The binder covered the face of a β-sheet, the loops beside it and part of a nearby helix on its target, an Arm DNA-binding domain-containing protein from Pseudomonadota. On this surface, exposed aromatic and aliphatic side chains lay among lysines and arginines.

The target sequence was: MRLTDIAVKNAKPSEKPTKISDGKGLYLLVHPNGSKYWQAAYRFDGKQKVYSIGTYPAVSLAEARTSLLEMKSLLASGIDPLQQKRL

The starting design was a minibinder of 70 residues: QRRLSARERRRLRRIKRQAVRQVRRERRRRGGSDEDEDTMLFTNIIYSLAPDASPEELMLIPELVFEELN

Predicted starting complex, target first:
């Protein structure tokens, strides 16, 4: 089930961090302190990895989805998005 | 591009090491690994160890921790 702008805005913190999926590896991480982060799980070279996109609301749901597509384009080209992001 | 000072890099390494240690301890306790549980665990540990961490640190530390764990 994909997220909506309203669901992202209204996501509530709990005692533990919670992960709310948007699909295709993209999720909103809701921290107990109320902070919300966009992260994407992916695989590279047989290893599972996590890519941090940014924080909500500085990065909107639409922007997070665009960033996910850019990340996946790098993967399709054989480039690890984390290596590209760093240096 | 992200650039961190030497002091910031030292802080990140310390937090990462502590988080990795605690996740590995929990993996041993439960007899295995689970990507979602590990993510929730090290996120909570990072928050507890660095409640004043900047947004950049909070975004970077999970990436580093997960790379070392896997």
């Amino acid at each position: 089930m994909r997220l909506t702008d309203i669901a992202v805005k209204n996501a509530k913190p709990s005692e533990k961090p919670t992960k709310i999926s948007d699909g295709k590896g993209l999720y909103l991480l809701v921290h107990p302190n109320g902070s919300k982060y966009w992260q994407a799980a992916y695989r590279f070279d047989g290893k599972q990895k996590v890519y941090s996109i940014g924080t909500y609301p500085a990065v909107s749901l639409a922007e997070a989805r665009t960033s996910l597509l850019e990340m996946k384009s790098l993967l399709a080209s054989g480039i690890d998005p984390l290596q590209q992001k760093r240096l | 591009q992200r650039r961190l000072s030497a002091r910031e890099r030292r802080r990140l390494r310390r937090i990462k090491r502590q988080a990795v240690r605690q996740v590995r301890r929990e993996r041993r306790r439960r007899g295995g690994s689970d990507e979602d549980e590990d993510t929730m665990l090290f996120t909570n540990i990072i928050y507890s160890l660095a409640p004043d961490a900047s947004p950049e640190e909070l975004m970077l530390i999970p990436e580093l921790v997960f790379e070392e764990l896997n």

No affinity was measured for these designs, and every structure and outcome described here was a computed prediction.

In the starting model, the binder's second helix lay against target P17, K19, L29, H31 and Q48. Its third helix covered target Y37 and the strand from Q48 to G54, and brought acidic side chains up to K85 and R86 in the target's helix. All substitutions were in the binder, and each trial was built on, and compared with, the best design so far.

The first trial applied E35D, and predicted binding went up. Glutamate at this position in the second helix had only rested against target Q48. Aspartate kept that contact and added a backbone hydrogen bond to the same residue and a salt bridge with target R43. Since the charge was unchanged, the shorter side chain probably placed its carboxylate better. D35 was carried forward.

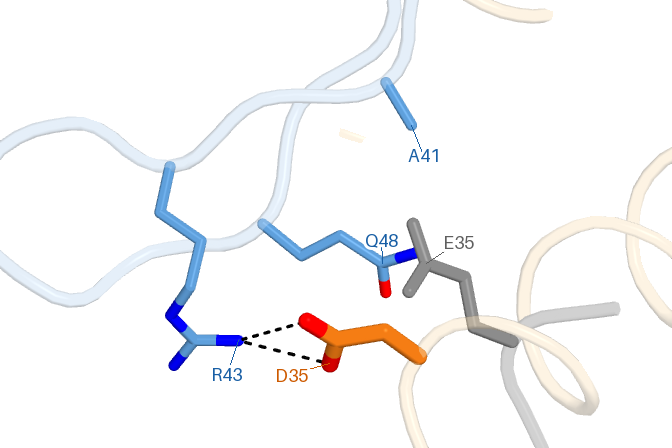
E35D is shown near target A41, R43 and Q48, with the old side chain in gray, the new one in orange and target residues in blue. In every panel, a dashed line is a polar contact in that particular model; a bond that most other predictions lack is treated as absent in the text.

For D38E+Y47E, in trial 2, the computed effect on binding was unfavorable. Binder D38 had only grazed target Q48, whereas the ring of binder Y47 had lain against target P17, H31 and P32. The variant could not be placed reliably. Exchanging that ring for a carboxylate was the likelier cause, although neither substitution was tested alone.

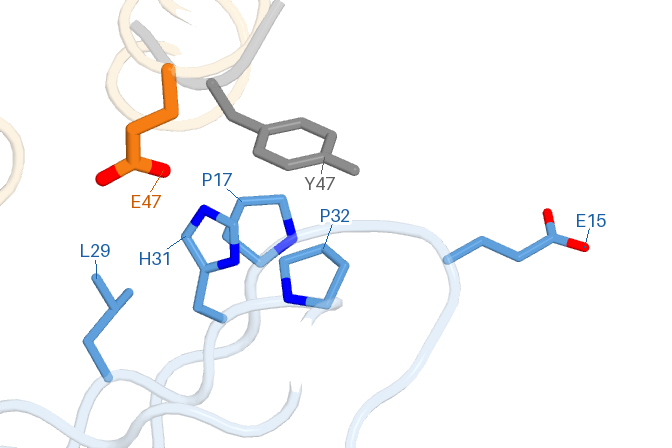
Y47E is laid onto the earlier design's pose, near target P17, H31 and P32.

In trial 3, the Y47S+L58R+L64M+E67A variant was predicted to bind far more weakly than the best design so far. It gave up the tyrosine ring, put a charge where binder L58 had met target H31 and Y37, and removed the glutamate paired with target K49 and R86. Binder L64 had hardly reached the target. With no dependable model of the complex, the loss could not be apportioned.

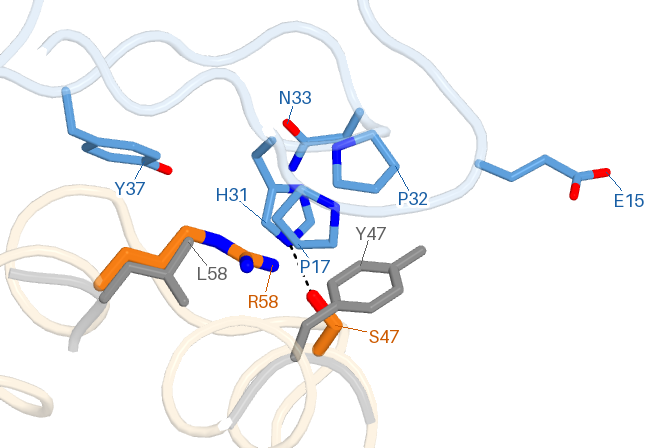
L58R and Y47S are shown with target P17, H31, P32 and Y37.

P62T, in trial 4, appeared highly beneficial to predicted binding. Proline in the third helix had only brushed target Q39 and V50. Threonine settled against that valine, and the neighbouring binder E63 gained a hydrogen bond to target S52. Threonine offers a methyl group for packing and restores the backbone amide hydrogen that proline lacks, so it may have improved both the local fit and the seating of the helix. T62 was kept.

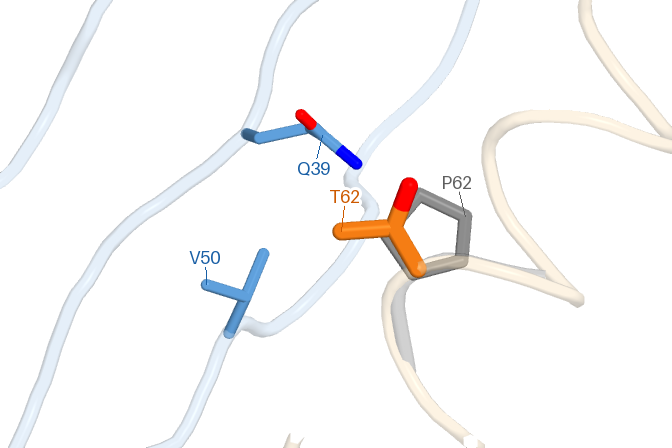
P62T is shown beside target Q39 and V50.

When trial 5 applied T43S+Y47G+E63Y+E67Y, predicted binding fell steeply. Binder T43 and Y47 had covered the patch around target P17. Binder E63 had hydrogen-bonded to target S52 and paired with target K85 and R86, while binder E67 had shared the arginine. The variant's position was uncertain, but it plausibly suffered from less packing on one helix and less complementary charge on the other.

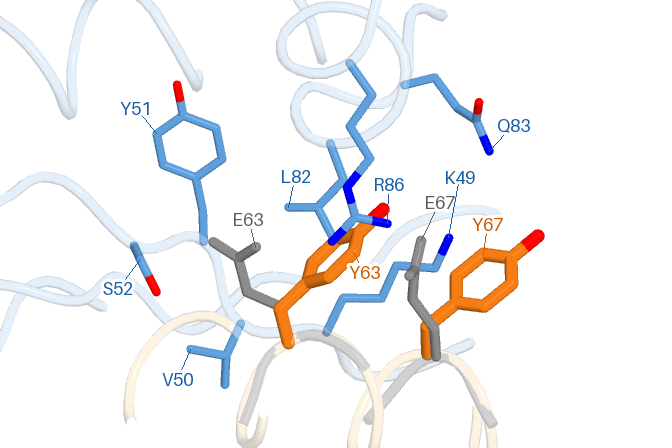
E63Y and E67Y are laid onto the earlier design's pose, near target K49, S52, L82 and R86.

The modelled effect of M59R+L64Y on binding, in trial 6, was unfavorable. Binder M59 had fitted against target Y37, S52 and G54, with a backbone hydrogen bond to the serine. Arginine retained only the packing with S52 and came up against target K85, where like charges probably repelled. Binder Y64 found no lasting contact, and binder E63 lost part of its hold on target S52 and its salt bridge with target R86.

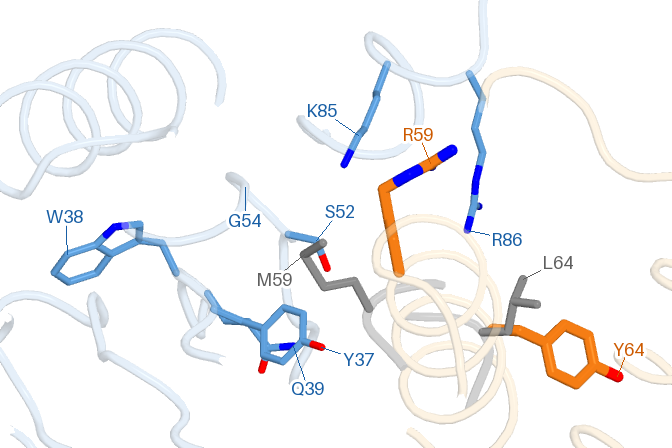
M59R and L64Y are shown with target Y37, S52, G54, K85 and R86.

With N44D+F66L, in trial 7, the predicted association was much weaker than in the best design so far. Binder N44 had merely skimmed target K16 and P17, while binder F66 had lain along target Q48, K49 and V50. The phenylalanine therefore had more contact to lose, but no reliable arrangement emerged, and this trial could not separate the substitutions.

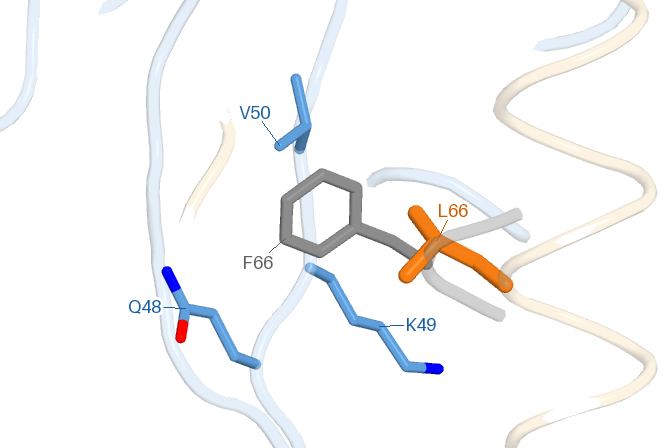
F66L is shown beside target Q48, K49 and V50.

In trial 8, L12V+L58F appeared beneficial to computed binding. Position 12, in the first helix, had no sustained contact with the target before or after. At position 58, phenylalanine preserved the contacts with target H31 and Y37 and extended to target L29. A broader ring suited to this partly aromatic patch was the likely explanation, though it was not isolated. Both substitutions were carried forward.

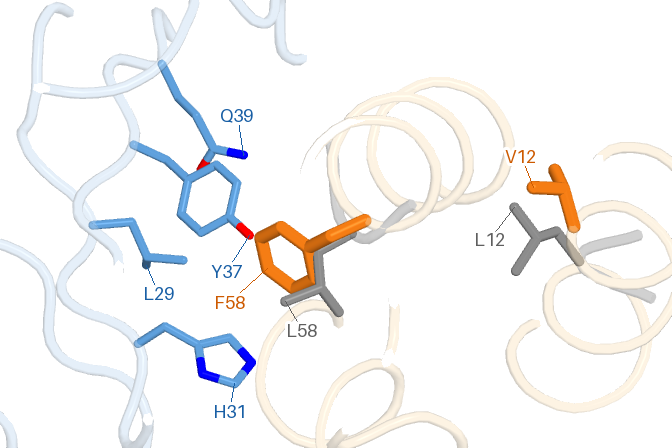
L58F and L12V are shown with target L29, H31, Y37 and Q39.

Trial 9 applied F66L alone, and predicted binding dropped sharply. Leucine still met target K49 and V50 but no longer reached Q48. Further along the helix, binder F58 lost target H31, and binder M59 lost target Y37 and its backbone hydrogen bond to target S52. This suggested that leucine in particular shifted the third helix, and that it could have accounted for much of the loss in trial 7.

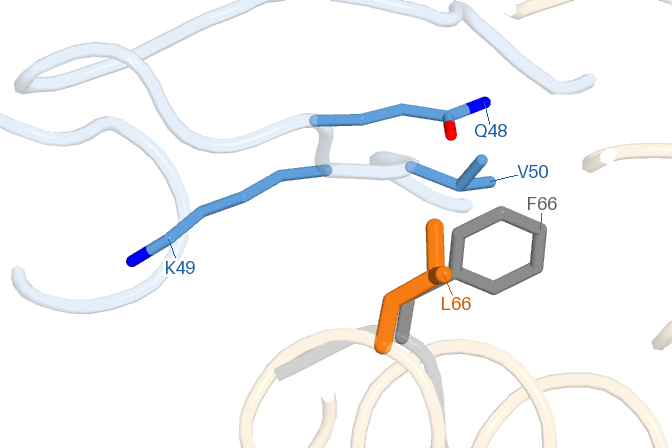
F66L is drawn against the target strand bearing Q48, K49 and V50.

For D35Q+F58A, in trial 10, the predicted effect on binding was strongly unfavorable. Neutral glutamine touched target A41 and Q48 but lacked the salt bridge with target R43 and the backbone hydrogen bond. Alanine scarcely reached target Y37, leaving the patch that phenylalanine had covered. Binder M40 also slipped off target L29. Both helices thus lost contacts, and either substitution could have contributed.

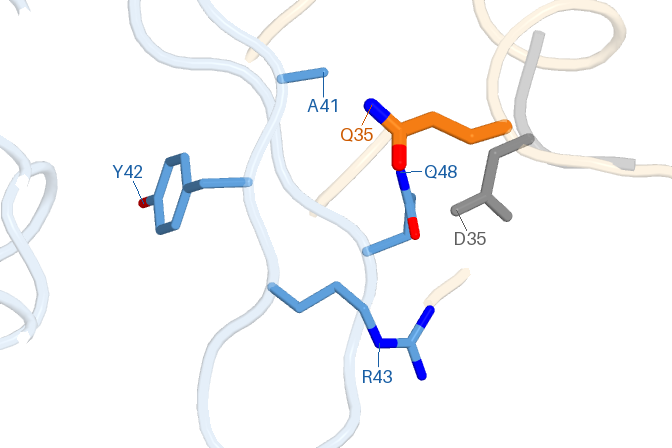
D35Q is shown with target A41, R43 and Q48.

The M40Q variant of trial 11 was expected to hold the target more weakly than the best design so far. Methionine in the second helix had spread across target P17, T18, K19 and L29. Glutamine exchanged this packing for a hydrogen bond to the backbone of target P17. As the side chains are similar in length, the site seemed to favor nonpolar character.

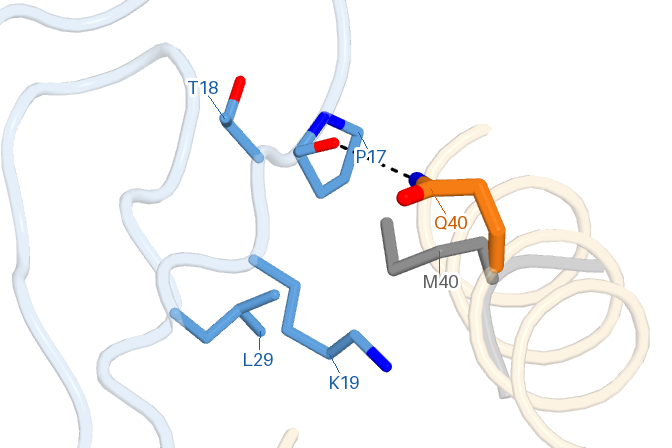
M40Q is shown among target P17, T18, K19 and L29.

D35Y+M40K+N44G+L64K, in trial 12, appeared severely detrimental to modelled binding. Tyrosine forfeited the salt bridge with target R43, binder K40 made only glancing contact with target P17 and K19, and binder K64 sat close to the like charge of target R86. Glycine, which tends to loosen helices, hardly engaged the target. Making the binder more positive probably suited this basic surface poorly, although no single cause could be established.

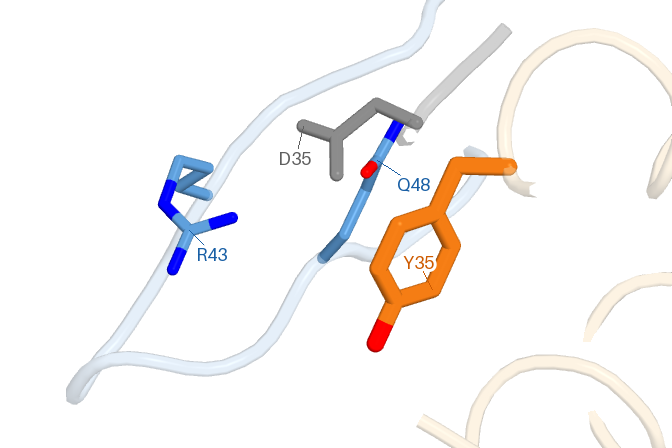
D35Y is shown near target R43 and Q48.

When D38T was applied in trial 13, predicted binding stayed about level. Threonine rested on target Q48, which aspartate had only brushed. The closer contact brought no evident advantage, suggesting that this position on the second helix was peripheral, and D38 was retained.

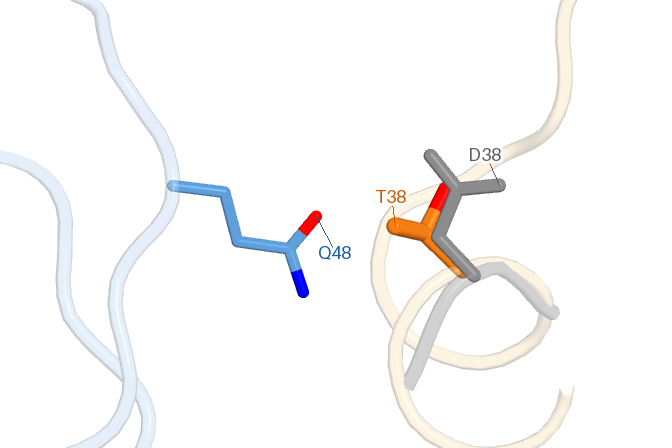
D38T is shown next to target Q48.

In trial 14, the computed effect of T39I+F42V+N44E+L60E on binding was favorable. Isoleucine gave up threonine's hydrogen bond to target Q48 but lay against target K19 as well as Y27. Binder E44 settled on target P17, and position 42 remained out of steady contact. Binder E60 formed a salt bridge with target R86, which leucine had scarcely reached, while binder E67 switched from that arginine to target K49. Added packing and better distributed negative charge may both have helped, and the whole set was carried forward.

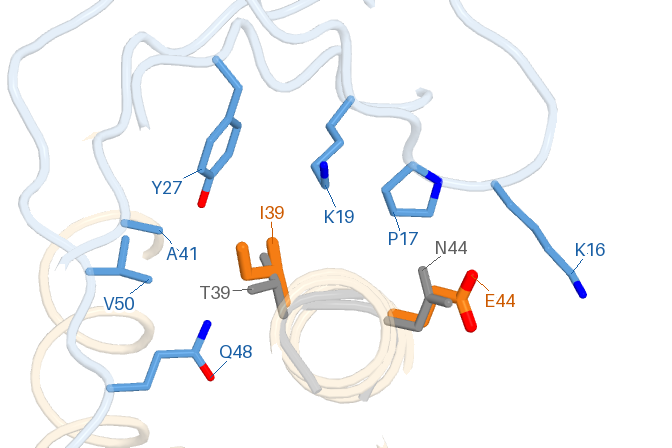
T39I and N44E are shown with target P17, K19, Y27 and Q48.

In the D35E+E63L+L64G+F66Y variant of trial 15, the modelled interaction was weaker than in the best design so far. Binder E35 kept the salt bridge with target R43 but lost the backbone hydrogen bond to target Q48. Binder L63 lay against target L82 and R86, without glutamate's hydrogen bonds or salt bridges. Binder Y66 lost target Q48, and G64 remained marginal. The missing polar contacts at position 63 were one plausible cause among several.

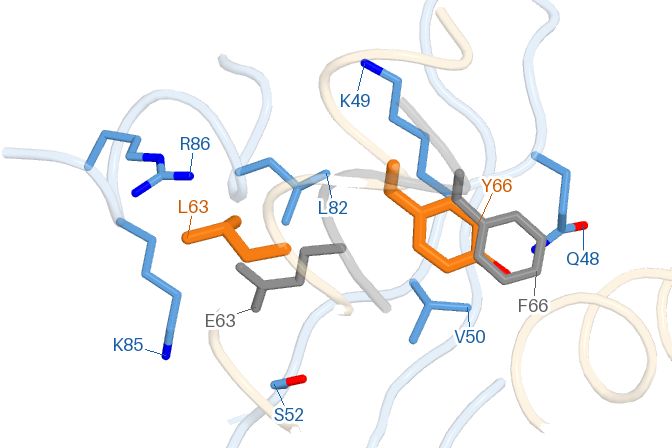
E63L and F66Y are shown with target Q48, V50, S52, L82, K85 and R86.

T43V+F58H+E63L+L64I, in trial 16, appeared very detrimental to predicted binding. Valine preserved threonine's contacts with target P17 and L29, and isoleucine made no persistent contact. Histidine gained a hydrogen bond to target H31 but lost target L29, while binder L63 touched only target L82. Binder M40 and E44 also came away from target P17. Reduced packing on the sheet may have compounded the removal of the glutamate.

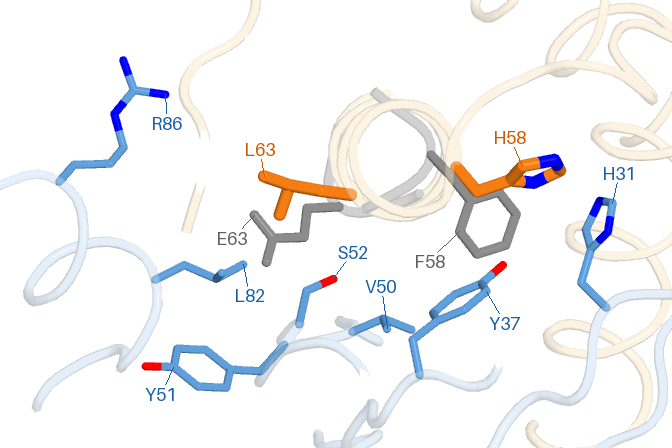
E63L and F58H are shown with target H31, Y37, S52, L82 and R86.

Trial 17 applied E67L, and predicted binding stayed essentially flat. Glutamate had paired with target K49 but also lay near the negative charge of target D80. Leucine rested against target K49 and L82, and binder L64 moved onto target R86. New packing and relief of repulsion may have offset the lost salt bridge. E67 was retained.

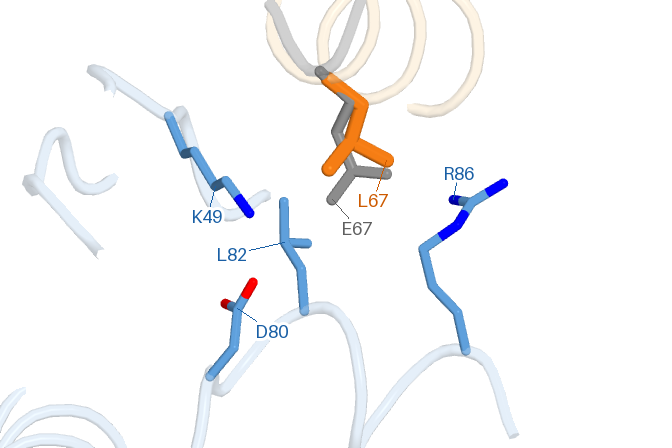
E67L is shown among target K49, D80, L82 and R86.

For F66N, in trial 18, the predicted effect on binding was roughly null. Asparagine kept the contact with target V50 but not those with Q48 and K49. Binder N70 reached target Q48 instead, while binder D35 lost its backbone hydrogen bond and I39 its packing. These contacts did not explain why asparagine was tolerated when leucine, in an earlier background, had been so costly. F66 was kept, though a ring was evidently not obligatory.

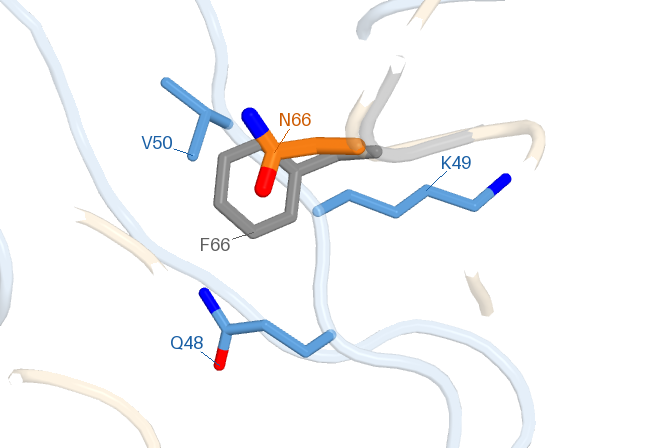
F66N is shown beside target Q48, K49 and V50.

The best design overall came from trial 14 and carried L12V+E35D+T39I+F42V+N44E+L58F+L60E+P62T. It was predicted to bind far better than the starting design, and its interface was modelled with confidence.

Its sequence was: QRRLSARERRRVRRIKRQAVRQVRRERRRRGGSDDDEDIMLVTEIIYSLAPDASPEEFMEITELVFEELN

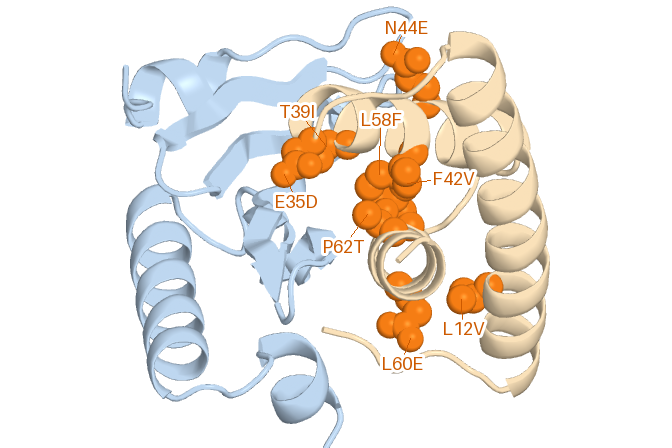
The whole final complex is shown with the target in pale blue, the binder in pale orange and the side chains that differ from the start as orange spheres.

Taken together, the predictions favored a binder that covered the sheet with largely nonpolar side chains and met the surrounding basic residues with acids. On the second helix, this meant methionine at position 40 over target P17 and L29, and probably tyrosine at 47 beside target H31, supported by I39 and T43. On the third helix, it meant threonine rather than proline at 62 against target V50. Phenylalanine at 58 and methionine at 59 were also favored around target Y37, although that evidence came from combined substitutions.

Among the acids, the predictions favored the short aspartate at binder position 35 for target R43, and glutamate at 63 for target S52, K85 and R86. Binder D36 and E60 added salt bridges with target K19 and R86, respectively. Binder position 38 tolerated threonine and 67 tolerated leucine, while 66 accepted phenylalanine or asparagine but fared badly with leucine. Beyond that, the changes to avoid were those seen in designs with weaker predicted binding: positive charge near target K85 and R86, small or polar replacements for binder M40, Y47 and F58, and loss of the carboxylate at binder position 35 or 63.